# Designing a minibinder for a Bacillales quinone oxidoreductase-like protein

The starting design is a three-helix minibinder of 65 residues, set against a quinone oxidoreductase-like protein from Bacillales, or possibly one domain of it. Every structure here, and every gain, loss or tie, is estimated by computation and not measured.

Target sequence: MAGLTAWQALFTHGQLAKGEKVLIHAGAGGVGMFAIQFAKQAGAHVITTASERNHELLVSLGADQIIDYRTTRFEDVLSDVDVVFDTMGGDVQNNSFKVLKKYTGRIVSIVSNFDEELVKEYGVTAKNIWLEPDGQQLQEIADLLEQKKVRSVLDAEGKIVYLENIPDTANAFDKYKNI

Starting binder sequence: DPDSDREILLYLVDIFIQNYYDYPEEDRALVREIIRLGAEAIDNPDFSRDEFRRVFRLFRRLIAR

Predicted complex (target, then binder):
């Protein structure tokens, strides 16, 4: 659900707009790589956290700034962020409040609820979201892929995933095998 | 159960999206059609087993190649 999750986090819930600054945690993850590309296509200034080994890849996907979380605390070097996409939770989630614009900032998490006192303190919009099935959004993502504006990126091995080798998919196709 | 079948379609369409560039270029038109039909079925309030079958037939054509 990587593409659809990234889409809903940035646009449906985060309301990311052209010219805004977005921080995408774990940009080298499957969700993160789609989020970087969607944010860039939307005209945002794209900041992400990742290890140095992924720097070149993430620049190629549209990241404007990459913070190596092993050597730099992002909360020490960032400010006035409009949207944070949290895929990490824990201290990363809590420290993200420190970089958000007060009152107008938005944080969207796919991993955990927020500390209510931090939400009150910073006055930001905070949403822990669940993916909603949306065929129109899937078609918009597929159009971007077909137009070569966004690319899917597999991990270092880059292998084709055959549906018959995925347990949940195999069960679904066994149910309908005489079609 | 239509809600379970819709979730299965969502999962399948997402796999095709994630792997789009890993398919040979000659197969991408078929992959795009599978995504289109699956996405249309996900949004269809009258979702039926026939729509699932149409998507499945295209998938079988893809793996037979």
């Amino acid at each position: 659900m990587a593409g659809l999750t990234a889409w809903q986090a940035l646009f449906t819930h985060g309301q990311l707009a052209k010219g805004e600054k977005v921080l995408i945690h774990a940009g080298a993850g499957g969700v993160g790589m789609f989020a970087i590309q969607f944010a860039k296509q939307a005209g945002a200034h794209v900041i992400t956290t990742a290890s140095e080994r992924n720097h070149e890849l993430l620049v190629s996907l549209g990241a404007d700034q990459i913070i190596d979380y092993r050597t730099t605390r992002f909360e020490d070097v960032l400010s006035d962020v409009d949207v944070v996409f949290d895929t990490m939770g824990g201290d990363v989630q809590n420290n993200s409040f420190k970089v958000l614009k007060k009152y107008t900032g938005r944080i969207v998490s796919i991993v955990s609820n927020f500390d209510e006192e931090l939400v009150k303190e910073y006055g930001v919009t905070a949403k822990n979201i669940w993916l909603e099935p949306d065929g129109q959004q899937l078609q918009e993502i597929a159009d971007l892929l077909e137009q070569k504006k966004v690319r899917s990126v597999l991990d270092a091995e880059g292998k084709i995933v055959y549906l018959e080798n995925i347990p949940d998919t195999a069960n679904a196709f066994d149910k309908y095998k005489n079609i | 159960d239509p809600d379970s079948d819709r979730e299965i379609l969502l999962y399948l369409v997402d796999i095709f999206i994630q792997n789009y560039y890993d398919y040979p270029e000659e197969d991408r038109a078929l992959v795009r059609e599978i995504i289109r039909l699956g996405a249309e079925a996900i949004d269809n309030p009258d979702f039926s087993r026939d729509e699932f079958r149409r998507v499945f037939r295209l998938f079988r054509r893809l793996i037979a190649r």

Helix 1 supplies much of the interface, laying L10, V13 and I17 against target M1, P133, L138, I141 and L145, with Y20 and Y21 also at target L145. Helix 2 follows the target from G135 to E146, making charge pairs through R32 and hydrogen bonds through D43. Helix 3 presents F52, F56 and F59 to a hydrophobic patch of target L163, F173 and Y176. Each variant is made from the running best, initially this design, and compared with it.

1. What does Y11N/R32D do? The variant is expected to be a weaker binder and is dropped. On helix 1, Y11 lies against target M1 and I166, whereas the smaller asparagine only grazes M1. On helix 2, R32 forms salt bridges with target D143 and E146; aspartate gives these up and puts a negative charge near E146. Lost packing and repulsion probably both contribute.

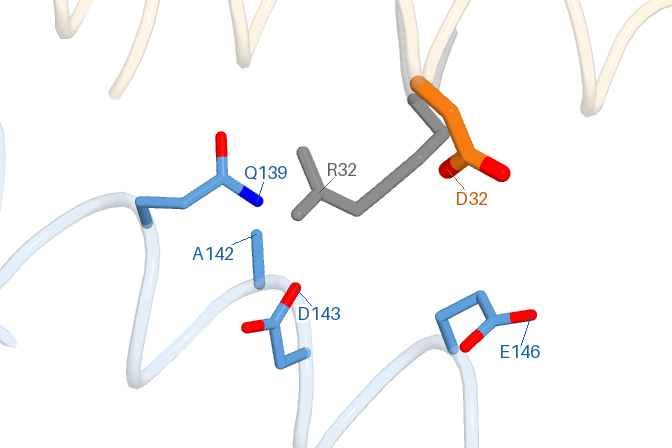
R32D beside target Q139, A142, D143 and E146, with the old side chain gray, the new one orange and target residues blue. Throughout, dashed lines are the polar contacts of just the one model drawn; a bond that most other predictions lack is treated as absent in the text.

2. How does D22P/E40Y fare? It too is expected to be a weaker binder, so the start remains the running best. P22 touches target I160 as D22 did, while Y40 on helix 2 loses a marginal contact with target Q139. Elsewhere, binder Y11, L12 and Y21 lose packing. Proline may disturb the end of helix 1, though neither change is tested alone.

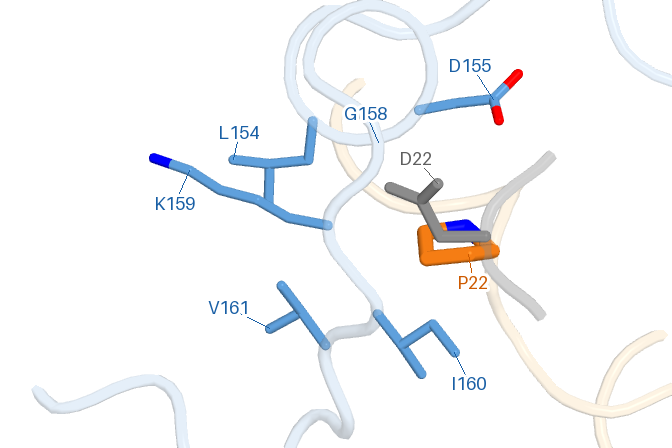
D22P near target L154, K159, I160 and V161.

3. What comes of F16Q/Y20F/R32K/D43E? A far weaker binder is expected, and the changes are discarded. Beforehand, F16 meets target L163, Y20 meets target L145 and E146, R32 pairs with the target's acids, and D43 hydrogen-bonds to the backbone of target G135 and Q136. The variant cannot be placed reliably on the target, so there are no new contacts to explain the loss.

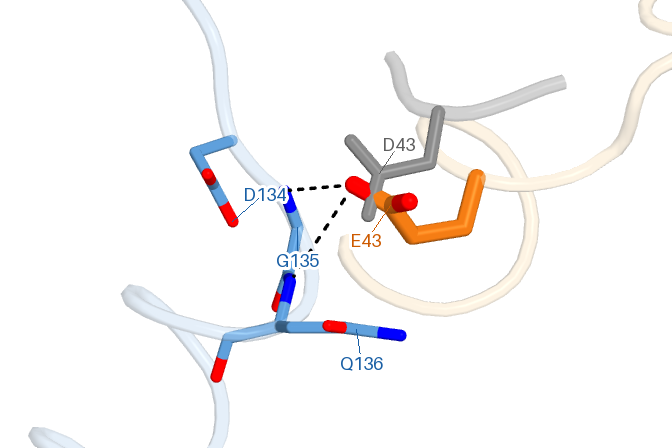
D43E with target D134, G135 and Q136.

4. Where does D22G/F59Y lead? This variant is expected to be a far stronger binder and becomes the running best. On helix 3, F59 rests against target L163 and F173. Tyrosine keeps the F173 contact, reaches target Y162, and hydrogen-bonds to target E164 and the L163 backbone. G22 largely lets go of target I160, while nearby binder Y20 gains a backbone hydrogen bond to target S152. The added hydroxyl plausibly suits the polar rim of the hydrophobic patch, but glycine may also help helix 1 settle.

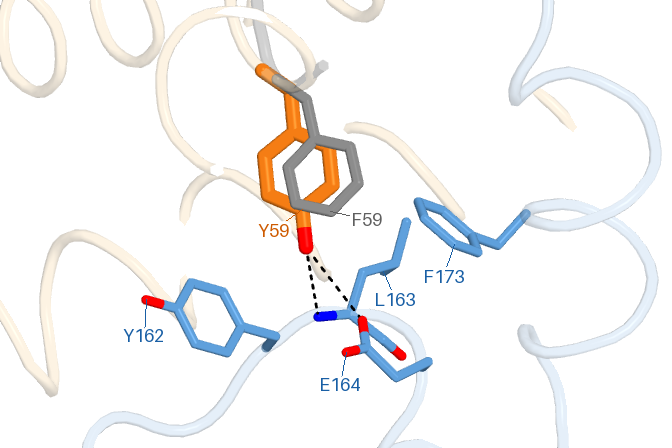
F59Y among target Y162, L163, E164 and F173.

5. What about D43T/F56M? The result is expected to be a weaker binder and is set aside. T43 keeps the hydrogen bond to the backbone of target G135 but loses the one to Q136, even as it removes a like charge near target D134. F56 spans target L163, F173 and Y176, whereas methionine reaches only Y176. Aspartate may cap the start of the target helix better, and a ring may cover the patch better.

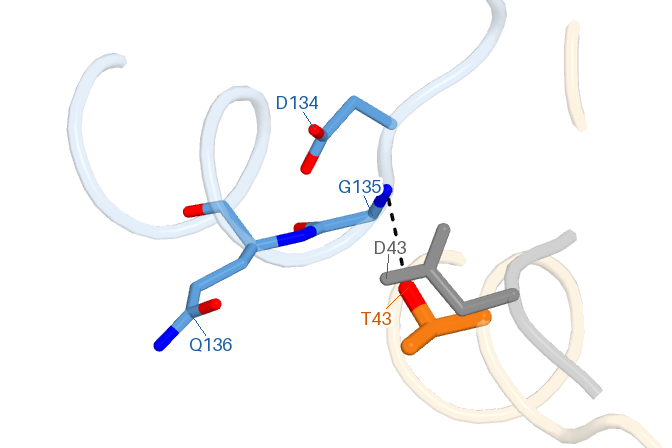
D43T next to target D134, G135 and Q136.

6. How does V13I/Y21R compare? It is expected to be a much weaker binder, and the running best stands. I13 contacts target L138 just as valine did. Y21, however, lies along target L145, K148 and R151 and hydrogen-bonds with target L145, V150 and S152, while arginine merely brushes target S152 and L154. Losing this tyrosine's network is the likelier cause, although the extra bulk at binder position 13 cannot be excluded.

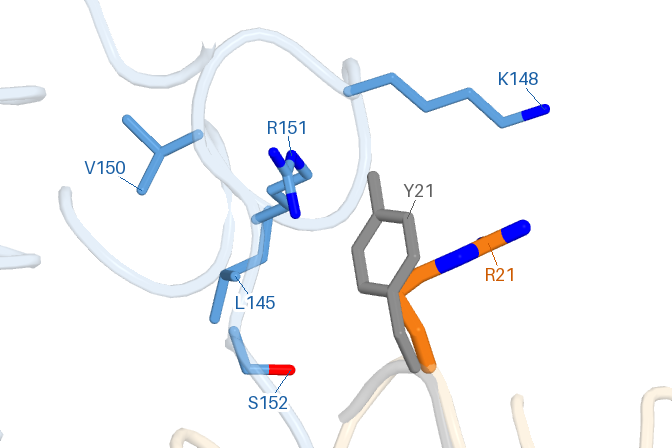
Y21R with target L145, K148, V150, R151 and S152.

7. What is the effect of I8T/F56Y? Predicted binding is about the same, and the variant is not kept. T8 on helix 1 retains isoleucine's contact with target A172. Y56 stays against target F173 but leaves L163 and Y176. Salt bridges appear from binder D5 to target K175 and from binder E25 to target K148, perhaps offsetting the lost packing.

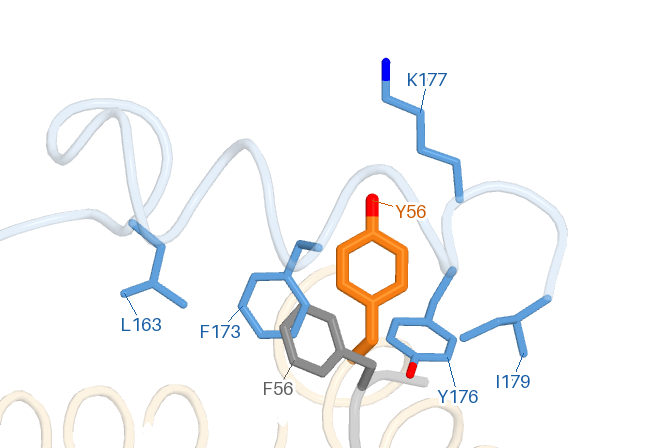
F56Y near target L163, F173, Y176 and K177.

8. And D5Y/F56Y? An equally good binder, or nearly so, is expected, leaving the running best in place. Y5 exchanges a hydrogen bond to target Y176 for contact with target I179. Y56 sits against target F173 and K177, again leaving L163 and Y176. The two pairings suggest that tyrosine is tolerated at binder position 56 without a clear benefit.

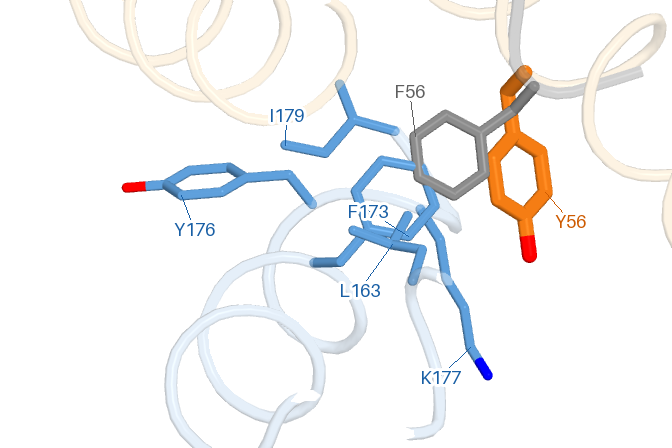
F56Y with target L163, F173, Y176, K177 and I179.

9. What happens with L12V/E40R? The expectation is a weaker binder, so neither change is carried forward. V12 still touches target L163, and R40 only skims target Q139, as glutamate did. Other contacts shift both ways: binder R36 gains a salt bridge to target D143, for example, while binder I15, I17 and Y20 lose packing. The contacts do not clearly explain this result.

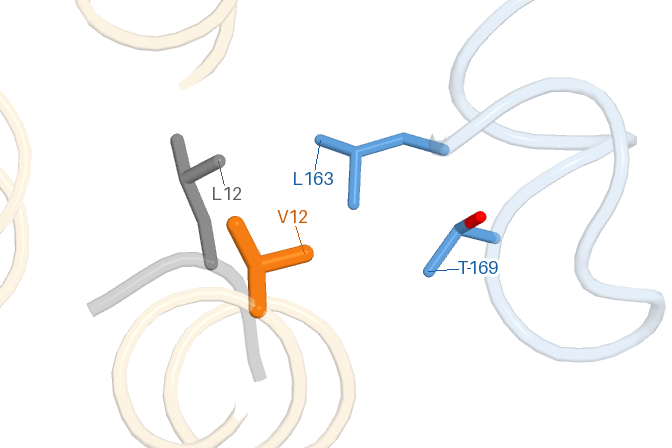
L12V beside target L163 and T169.

10. How does L10N/E40Q/I42L/F52Y turn out? It is expected to be a far weaker binder and is rejected. L10 lies against target M1 and P133, but asparagine keeps only P133. Q40 has no lasting target contact, L42 settles against target G135 where isoleucine sat loosely, and Y52 retains target Y176. A polar amide in leucine's hydrophobic site is a reasonable suspect, but the changes cannot be separated.

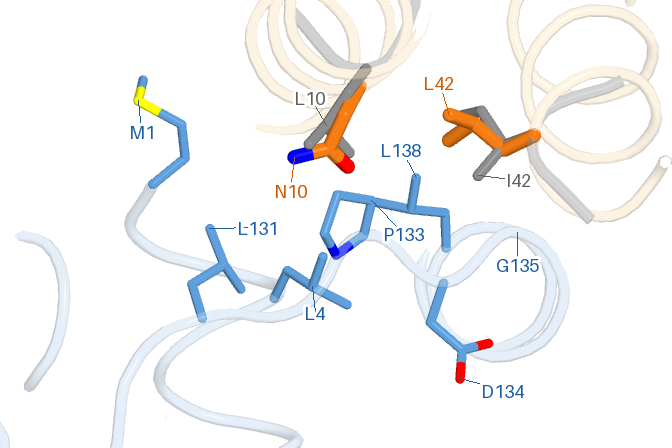
L10N and I42L near target M1, L4, P133, G135 and L138.

11. What does Y11R/I15N bring? A stronger binder is expected, and this becomes the running best. Y11 contacts target M1, I166 and T169; arginine keeps T169 and adds a salt bridge to target D168. N15 trades isoleucine's packing against target Y162, L163 and I166 for a hydrogen bond to the backbone of target V161. Polar side chains appear acceptable here when they find partners, which N11 in the first variant did not.

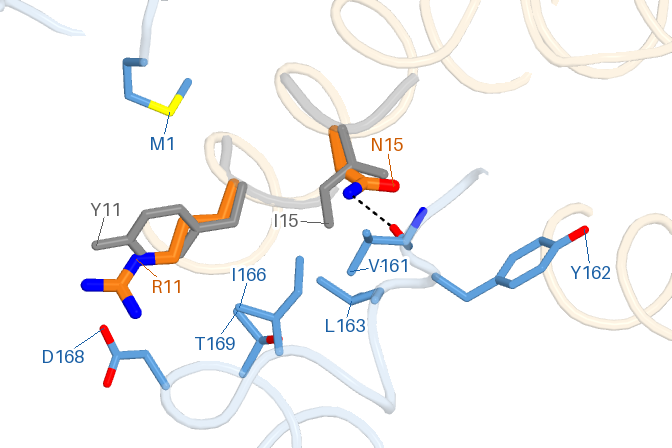
I15N and Y11R with target M1, V161, L163, I166, D168 and T169.

12. Does R11K/Y21H alter the picture? The variant is expected to bind about as well, and the running best is retained. Lysine preserves the salt bridge to target D168. Histidine, like tyrosine, lies against target L145 and R151 and hydrogen-bonds to the L145 backbone, and it bonds further with target S152. Set beside Y21R, this suggests that binder position 21 suits a ring able to donate a hydrogen bond.

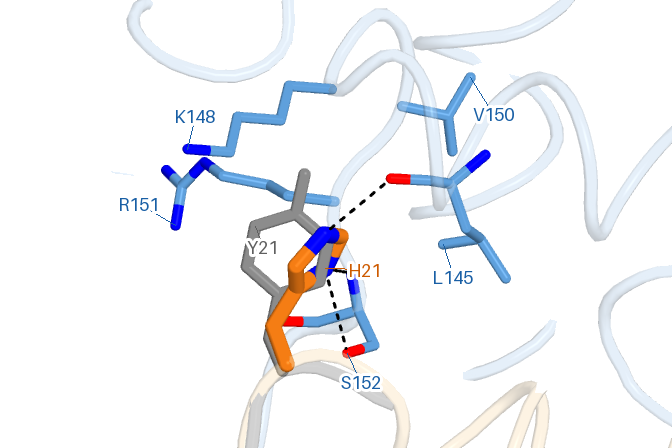
Y21H beside target L145, K148, V150, R151 and S152.

13. What follows from Y20L/G22I? This design is expected to be a much weaker binder and goes no further. L20 keeps target E146 but loses tyrosine's contact with target L145 and the backbone hydrogen bond to target S152. I22 presses against target L154 and I160, which glycine hardly reached, while binder N15 loses its bond to target V161. Bulk at binder position 22 may displace the helix end, or the missing ring may matter; new packing is not automatically a gain.

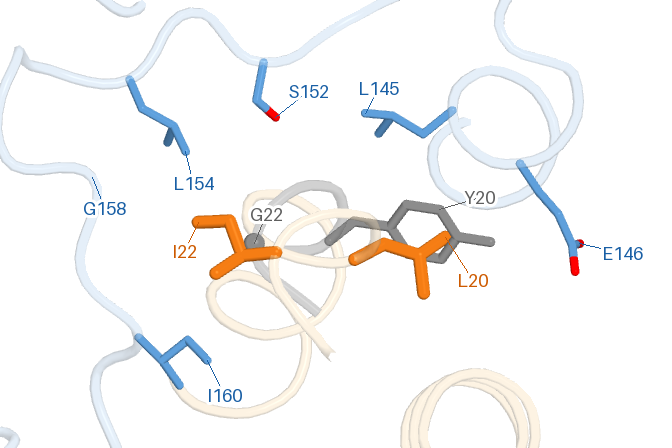
Y20L and G22I with target L145, E146, S152, L154 and I160.

14. How does E7F/Q18E/R54P/F56Y do? It is expected to be a stronger binder and takes over as the running best. E7 had no stable contact, whereas F7 rests on target P133. E18 keeps its backbone bond to target S152 and adds hydrogen bonds to the backbone of target M1 and A2, where the start of a helix should welcome a negative charge. P54, like the arginine before it, stays off the target, and Y56 keeps target F173 and Y176 while swapping L163 for K177. Since earlier variants with F56Y were neutral, F7 and E18 are the likelier contributors, though neither is isolated.

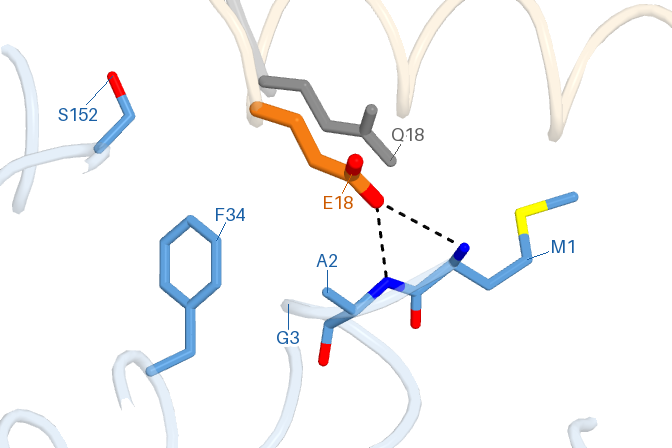
Q18E near target M1, A2, G3, F34 and S152.

15. What does I8T/L12I do? Expected binding is essentially unchanged, and the changes are not adopted. I8 lies against target D168 and T169, which threonine touches only lightly. I12 keeps leucine's contacts with target L163, T169 and F173. Binder position 8 again seems tolerant, and position 12 apparently accepts a hydrophobic side chain of the same size.

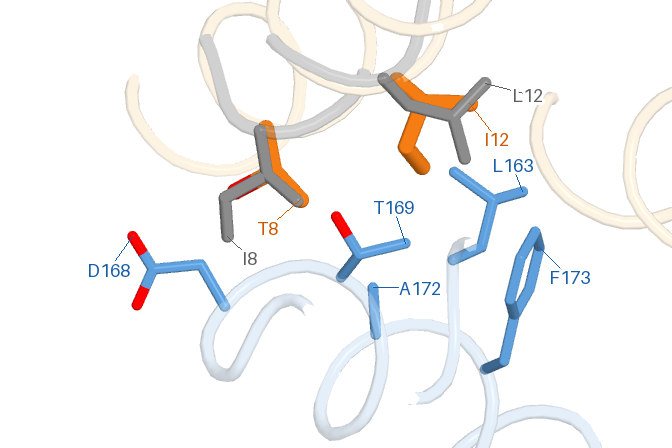
L12I and I8T with target L163, D168, T169, A172 and F173.

The best design overall is variant 14, which carries E7F/Y11R/I15N/Q18E/D22G/R54P/F56Y/F59Y. It is expected to be a far stronger binder than the start, and its interface is predicted with confidence.

Final binder sequence: DPDSDRFILLRLVDNFIENYYGYPEEDRALVREIIRLGAEAIDNPDFSRDEFRPVYRLYRRLIAR

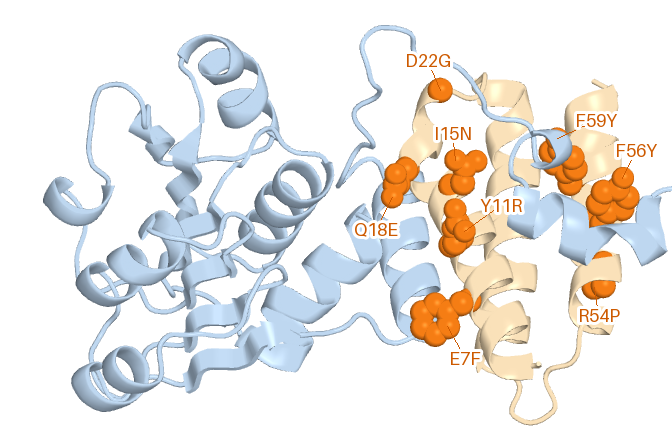
The final complex, with the target pale blue, the binder pale orange and side chains that differ from the start as orange spheres.

The predictions favor a hydrophobic face on binder helix 1, with L10, V13 and I17 against the target surface formed by M1, L4, P133, L138, I141 and L145, and leucine or isoleucine at position 12 facing target L163. The end of that helix does best with Y20, tyrosine or histidine at 21, and glycine at 22. On helix 3, they favor aromatic rings at 52 and 56 against target F173 and Y176, and a tyrosine at 59 that hydrogen-bonds to target L163 and E164.

Around these surfaces, the favored binder has F7 on target P133 and polar groups with definite partners: arginine or lysine at 11 for target D168, E18 for the backbone of target M1 and A2, R32 for target D143 and E146, and D43 for the backbone of target G135 and Q136. Because changes always came in groups, what to avoid in the binder is an inference: an acid at 32, asparagine at 10, arginine at 21, proline or isoleucine at 22, and loss of the ring at 20 or 56.